Tuning a minibinder against a bacterial transporter protein

The target is described as the ATP-binding component of a transporter from Enterobacteriaceae, and this sequence may be just one domain of it. The site is a set of strands and loops near its C-terminal end, where the 79-residue starting minibinder paired its own strands with the target's and rested a helix alongside.

Target: MGQYTLGRSKDEFQALARAEDLQVSGGTAIVYAGTLANASVSGATGSLSLMTPRDNVTPVKLEGAVRITDSATLTLGNGVDTTLADLTAASRGSVWLNSNNSCAGTSNCEYRVNSLLLNDGDVYLSAQTAAPATTNGIYNTLTTSELSGSGNFYLHTNVAGSRGDQLVVHNNATGNFKIFVQDTGVSPQSDEAMTLVNTGGGDASFTLGNTGGFVDLGTYEYVLKATATATGT

Starting binder: MTVDENGTARAWGPANFLLKKRPKLSFEDYYRLLNDPDLTEEEIEDIIEQLERLRRREGPSGLLEDFLRRFREKRRRRQ

Backbone model:
Amino acid sequence: MGQYTLGRSKDEFQALARAEDLQVSGGTAIVYAGTLANASVSGATGSLSLMTPRDNVTPVKLEGAVRITDSATLTLGNGVDTTLADLTAASRGSVWLNSNNSCAGTSNCEYRVNSLLLNDGDVYLSAQTAAPATTNGIYNTLTTSELSGSGNFYLHTNVAGSRGDQLVVHNNATGNFKIFVQDTGVSPQSDEAMTLVNTGGGDASFTLGNTGGFVDLGTYEYVLKATATATGT
Amino acid sequence: MTVDENGTARAWGPANFLLKKRPKLSFEDYYRLLNDPDLTEEEIEDIIEQLERLRRREGPSGLLEDFLRRFREKRRRRQ
Repeated sequence: MGQYTLGRSKDEFQALARAEDLQVSGGTAIVYAGTLANASVSGATGSLSLMTPRDNVTPVKLEGAVRITDSATLTLGNGVDTTLADLTAASRGSVWLNSNNSCAGTSNCEYRVNSLLLNDGDVYLSAQTAAPATTNGIYNTLTTSELSGSGNFYLHTNVAGSRGDQLVVHNNATGNFKIFVQDTGVSPQSDEAMTLVNTGGGDASFTLGNTGGFVDLGTYEYVLKATATATGT
Repeated sequence: MTVDENGTARAWGPANFLLKKRPKLSFEDYYRLLNDPDLTEEEIEDIIEQLERLRRREGPSGLLEDFLRRFREKRRRRQ
């Protein structure tokens, strides 16, 4: 497949553009404006990108069943509305949260999907190659109502600055997942723990994929621990 | 209910999964472990790796090298 675009024109009616049941097989699709309902993206060269809204107000919307498979990629800009999307990343399919500086600051950039199913899929909570050095950089929170399956999450952290990418599962998390943490490496001054994942229920396991099963923060090693809460969210 | 071991954490019910500083064992703690007859070979290997990481991070010391020697000897005797 070649290239597909939706809502590329800056015409005032582009927010009303709609495509349904898009199939991307080894090609590229870019949504600049409007709504995409149901999509399947496959193959190592297959990609689907939902762009941060040009007007900073009217979101690109993603709805329905969205499958990313066979090493394909889904890239989400900050400010997209994926709250009605059920995402499946399988067979090395990957999802990337690609925020720009418009949401940089002391609070995380927020992403939300309806459900997330991994079947040997990957979720990069930041498209940046390194953890932000400052506490006012770009960090992302991904929220889903349900998480299931097995796969990998990649997070950037600045533990010393009490900042990091975060995963929130409003209801149940089930299955077995790895978390890979890339930290700035600066030794923290306090003993405060940093939450990476919050769940509302379920029986999921999360394993640090970092070598040795810990994050090396200079003088001390940090490990993943679970603590029960009264309720999620 | 939660279970945490070797970088894996699991929870039944609502939970937080967090990065937490690993407690630093005192030399008294290591002496206690040396004298524990119930350590498995896998546990002894984990302690040796922990001590080797500590040596890399903080540098060698006489006491640290003595612990490494003793735990390696303990591992050998379990063979």

Every structure and binding outcome here was computed from a model, not measured. Each trial mutated the best design so far, called the parent. Residues numbered up to 79 are the binder's, and higher numbers are the target's.

1. The first trial combined L19F, K21P, R22M and E58Y. L19 lay against target L196, L208, V215 and Y222, K21 and R22 formed salt bridges with D191 and E221, and E58 had no steady contact. Relative to the parent, the predicted interaction was stronger, and all four were kept. F19 additionally reached V159 and V181, while P21 added E192 and A193. M22 leaned on V223, and Y58 grazed F214. Better filling of a hydrophobic pocket plausibly outweighed the two lost salt bridges.

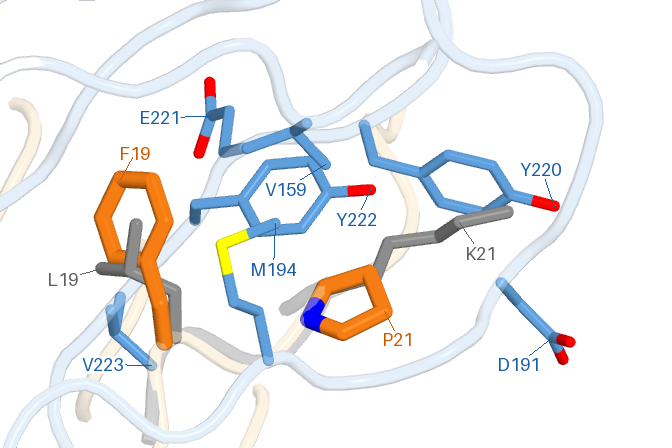
L19F and K21P near target V159, D191 and Y222, with old side chains gray, new ones orange and target residues blue. Only one of the repeated predictions is pictured each time, with dashes for its possible hydrogen bonds; the description keeps to bonds found in a majority of the models.

2. Next came A11S, G13L and F17I. A11 and G13 made backbone hydrogen bonds to target A204 and G202, and F17 packed against V197 and F206. Predicted binding after these mutations: much reduced. I17 kept its strand pairing, but both loop bonds disappeared, suggesting that this turn has little room for larger side chains.

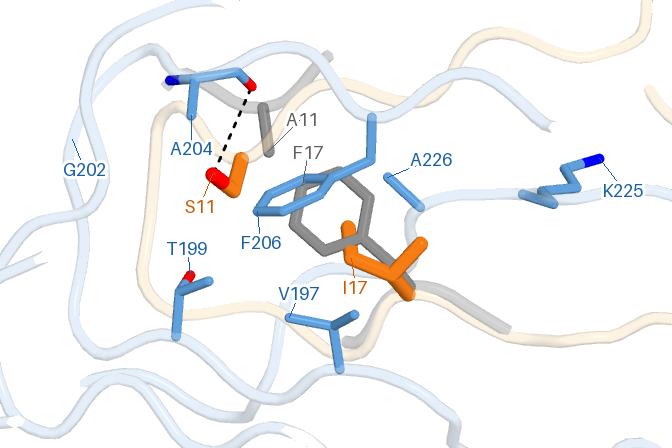
F17I and A11S with target V197, A204 and F206.

3. W12F, L54F and R57F each introduced phenylalanine. W12 touched target D203, L54 skimmed F214 and E221, and R57 rested on T211 and F214. For this variant, predicted binding strength shrank. F12 still met D203, F54 reached E221 and F57 added G212. These contacts do not explain the decline, though nearby R53 lost its hold on F214.

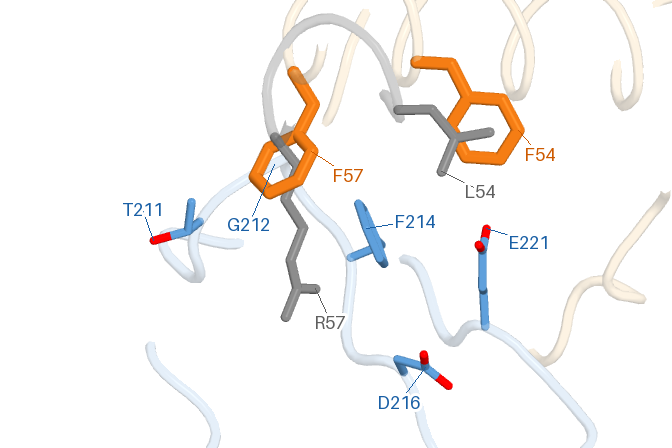
R57F and L54F beside target G212, F214 and E221.

4. The binder was altered by M1V, A9Y and L54K. M1 had no stable partner, A9 lay on target L224, K225 and A226, and L54 hardly reached E221. Its modelled grip tightened, making this the new parent. V1 took over from T2 on A226 and T227, Y9 covered alanine's patch with a larger side chain, and K54 formed a salt bridge with E221. Any of these could have helped.

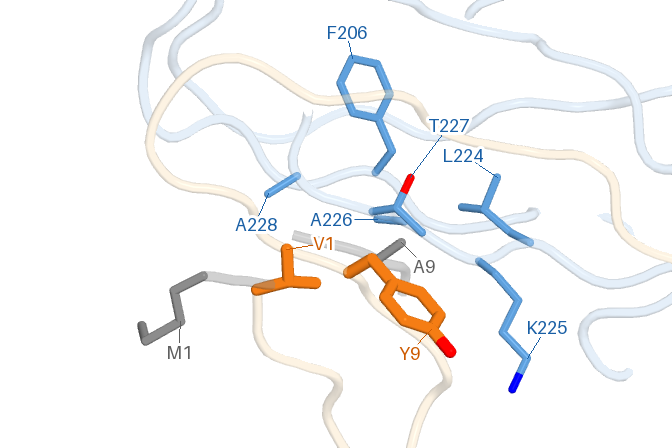
A9Y and M1V along target L224 to A228.

5. This trial made A11F, F17I, L18S and R57F. A11 bonded to the target backbone at A204, F17 packed on V197 and F206, L18 on T195, and R57 on T211 and F214. Were these adopted, the model said, the target would be held far more weakly. F11 lost the A204 bond, S18 left T195, and F57 touched only G212, so the damage was probably shared. I17 stayed paired.

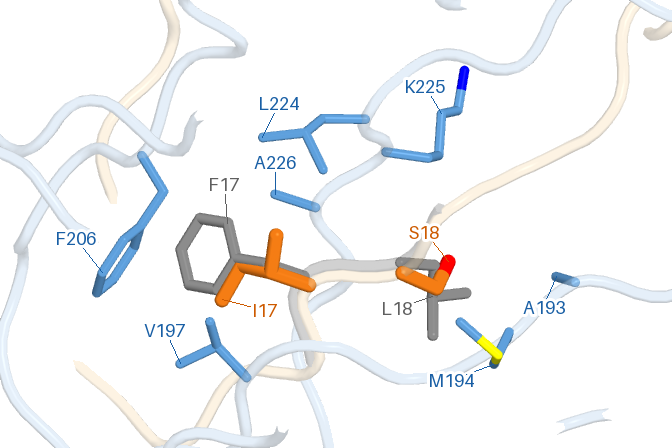
F17I and L18S near target V197, F206 and K225.

6. W12N came with E65D and L68I. Of the three old residues, only W12 steadily touched the target, at D203. Compared with the parent, the computed interaction was weaker. N12 merely brushed G202, P14 lost a hydrogen bond to T229, and D65 and I68 remained out of contact. The tryptophan's bulk may help seat this loop.

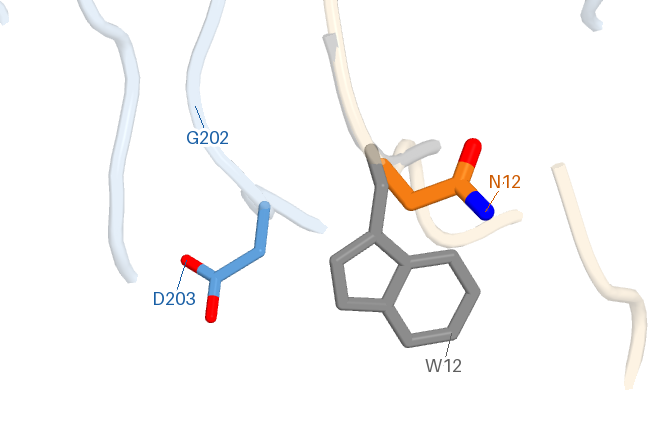
W12N next to target G202 and D203.

7. Y31E, E42D and R57L all fell in helices. Y31 and E42 had no lasting target contact, while R57 lay on T211 and F214. Predicted binding after the change: improved, and all three were carried forward. L57 settled on G212 and F214, and Q50 gained a hydrogen bond to E221. Leucine may suit that uncharged surface, although E31 and D42, still away from the target, could have acted indirectly.

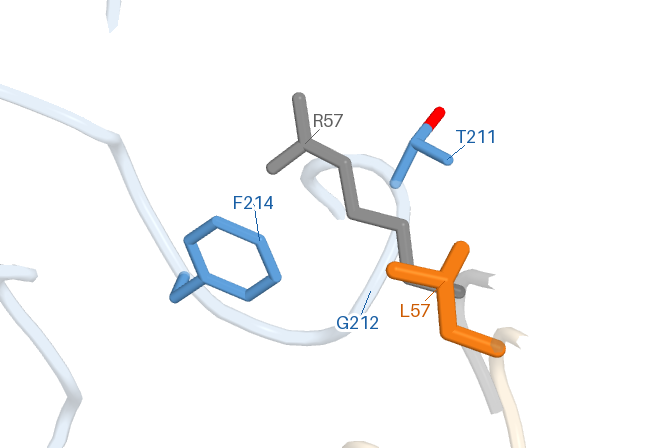
R57L with target T211, G212 and F214.

8. Q50Y was tried with E65D and D66S. Q50 hydrogen-bonded to target E221, and the other two had no steady partners. The variant's expected binding strength shrank sharply. Y50 kept the bond and added packing, D65 and S66 stayed off the interface, and Y9 lost a hydrogen bond it had been making to K225. That seems too little to explain so large a drop.

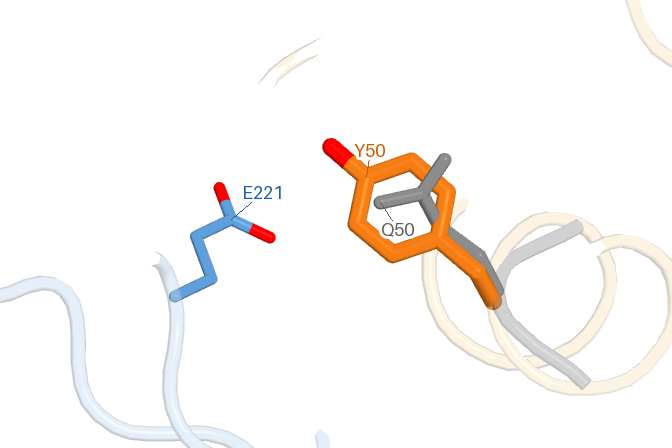
Q50Y beside target E221.

9. The binder received Y9V, P21K, Q50E and L57R. Y9 bonded to target K225, P21 lay across D191 to A193, Q50 bonded to E221, and L57 touched G212 and F214. Its predicted grip loosened greatly. K21 regained the D191 salt bridge and R57 regained T211, but V9 could not hydrogen-bond to K225, and E50 put a negative charge beside E221, a likely source of repulsion.

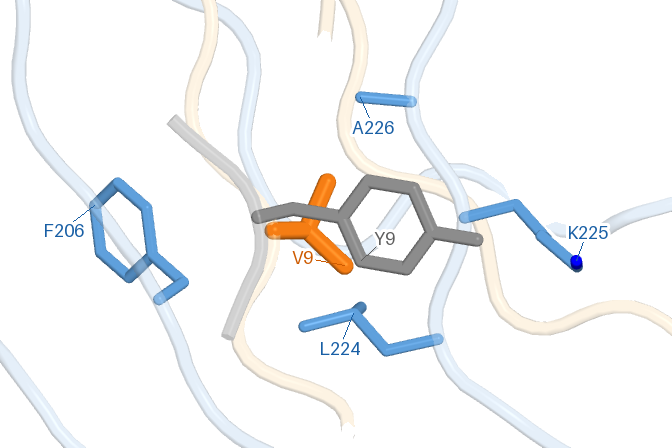
Y9V against target F206, L224, K225 and A226.

10. A15P, L18V, F19R and P23D lay in or just after the binder's third strand. A15 bonded to target T199, L18 touched T195, F19 filled the hydrophobic pocket, and P23 grazed Y220. With these in place, the target was predicted to be held far more weakly. The model could not place the variant reliably, so its contacts are unknown. Burying arginine is usually costly, and proline lacks the backbone NH used in strand pairing, making both suspects.

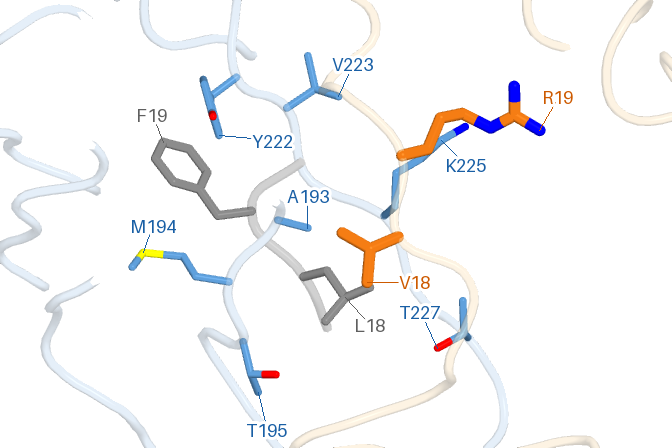
F19R and L18V, overlaid on the parent's pose, near target M194, T195 and Y222.

11. N6K, Y9F, P14G and K24E followed. N6 brushed target T207, Y9 bonded to K225, P14 packed on G200 and G232, and K24 formed a salt bridge with D216. Relative to the parent, the modelled interaction was far weaker, and no trustworthy pose emerged. Possible causes include a floppier loop at G14, the missing hydroxyl at F9, and repulsion between E24 and D216.

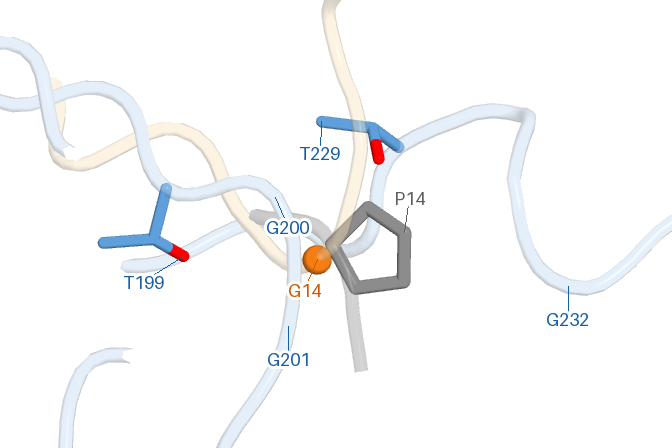
P14G near target G200, T229 and G232.

12. This trial joined Y9E, R10S, D46E and L57I. Y9 and D46 both engaged target K225, R10 hydrogen-bonded to N176 and D203, and L57 sat on G212 and F214. Computed binding afterwards: greatly reduced. I57 kept leucine's contacts, but E9 traded its K225 bond for one to the A226 backbone, S10 lost both of arginine's bonds, and E46 lost the salt bridge. These polar links apparently depend on reach as well as charge.

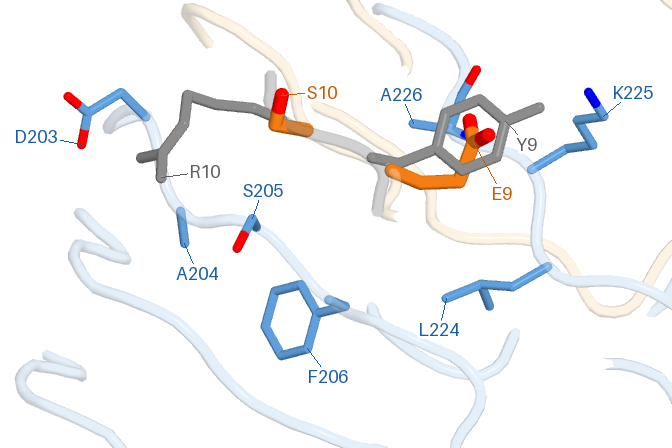
Y9E and R10S with target D203, S205, K225 and A226.

13. A11R, P14S, N16S and Q50E were tested together. A11 bonded to target A204, P14 touched G200 and G232, N16 bonded to N198 and lay on T229, and Q50 bonded to E221. Predicted binding strength fell steeply. S14 gained hydrogen bonds to T229 and A230, and S16 kept the one to N198, but both lost some packing. R11 gave up the A204 bond and E50 again faced a like charge, which probably outweighed the gains.

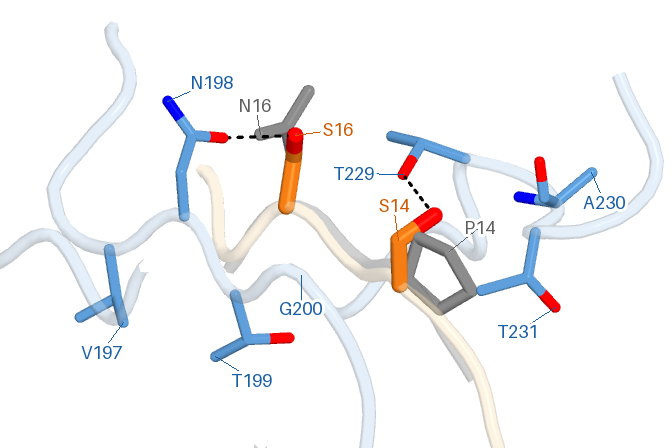
P14S and N16S near target N198, T229 and A230.

14. The binder took on Y9N, R10F, K20M and P23A. Y9 covered target L224 to A226, R10 bonded to N176 and D203, K20 touched A193 and K225, and P23 skimmed Y220. Its expected grip became much looser. N9 found backbone hydrogen bonds but packed only on K225, F10 lost arginine's bonds, M20 left A193, and A23 changed little. Aromatic bulk seems a poor substitute for hydrogen bonding at position 10.

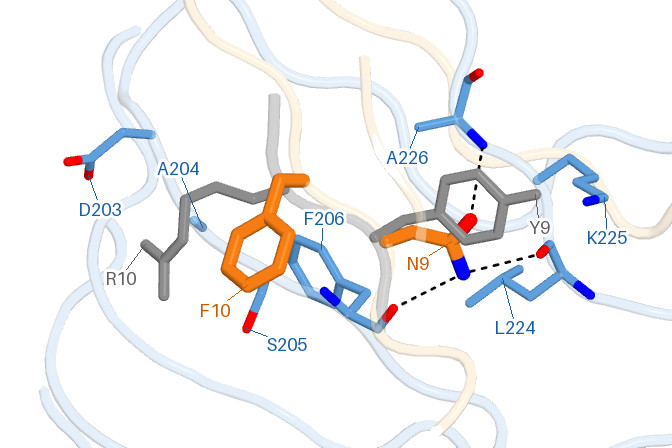
Y9N and R10F alongside target D203, S205 and L224 to A226.

15. V1N, N6T and Q50R were combined. V1 packed along target A226 to A228, N6 grazed T207, and Q50 bonded to E221. Should these be adopted, the prediction ran, the target would be held much more weakly. R50 did form a salt bridge with E221, but N1 scarcely touched the target and T6 lost contact. Lost packing at the N-terminus may have cost more than the charge pair returned.

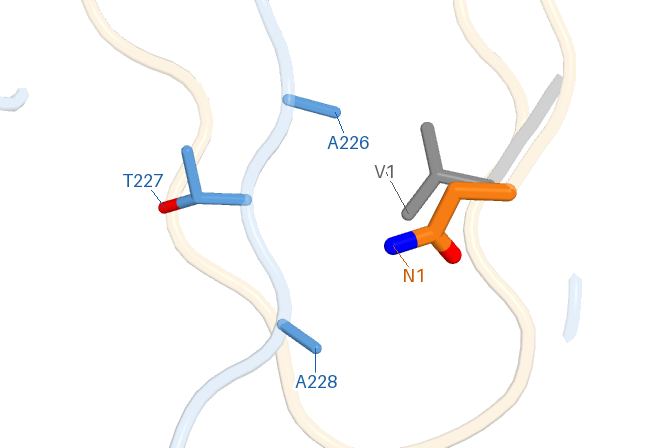
V1N beside target A226, T227 and A228.

The best design came from trial 7, with a confidently modelled interface and far stronger predicted binding than the start. It carried M1V, A9Y, L19F, K21P, R22M, Y31E, E42D, L54K, R57L and E58Y, none of which was tested alone.

Final binder: VTVDENGTYRAWGPANFLFKPMPKLSFEDYERLLNDPDLTEDEIEDIIEQLERKRRLYGPSGLLEDFLRRFREKRRRRQ

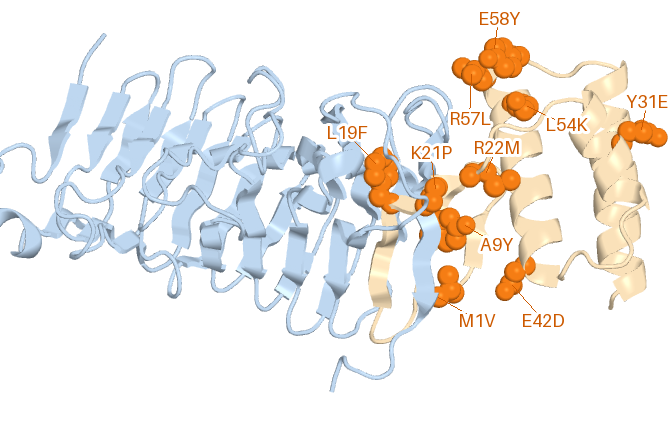
The final complex, with the target pale blue, the binder pale orange and side chains that differ from the start as orange spheres.

For this target, the predictions favor intact backbone pairing across binder positions 9 to 22, with small A11 and G13 in the turn and W12 and P14 beside them. They favor phenylalanine at 17 against target V197 and F206, and at 19 in the pocket around V159, V181 and Y222, with P21 close by. Valine at 1 and leucine at 57 supply packing at the edges.

The preferred polar contacts are tyrosine at 9 and aspartate at 46 for target K225, arginine at 10 for N176 and D203, lysine at 24 for D216, and neutral glutamine at 50 for E221. The predictions argue against enlarging position 11, shrinking Y9, putting charge in the hydrophobic pocket or placing an acid beside E221. A new salt bridge was no guarantee of better predicted binding.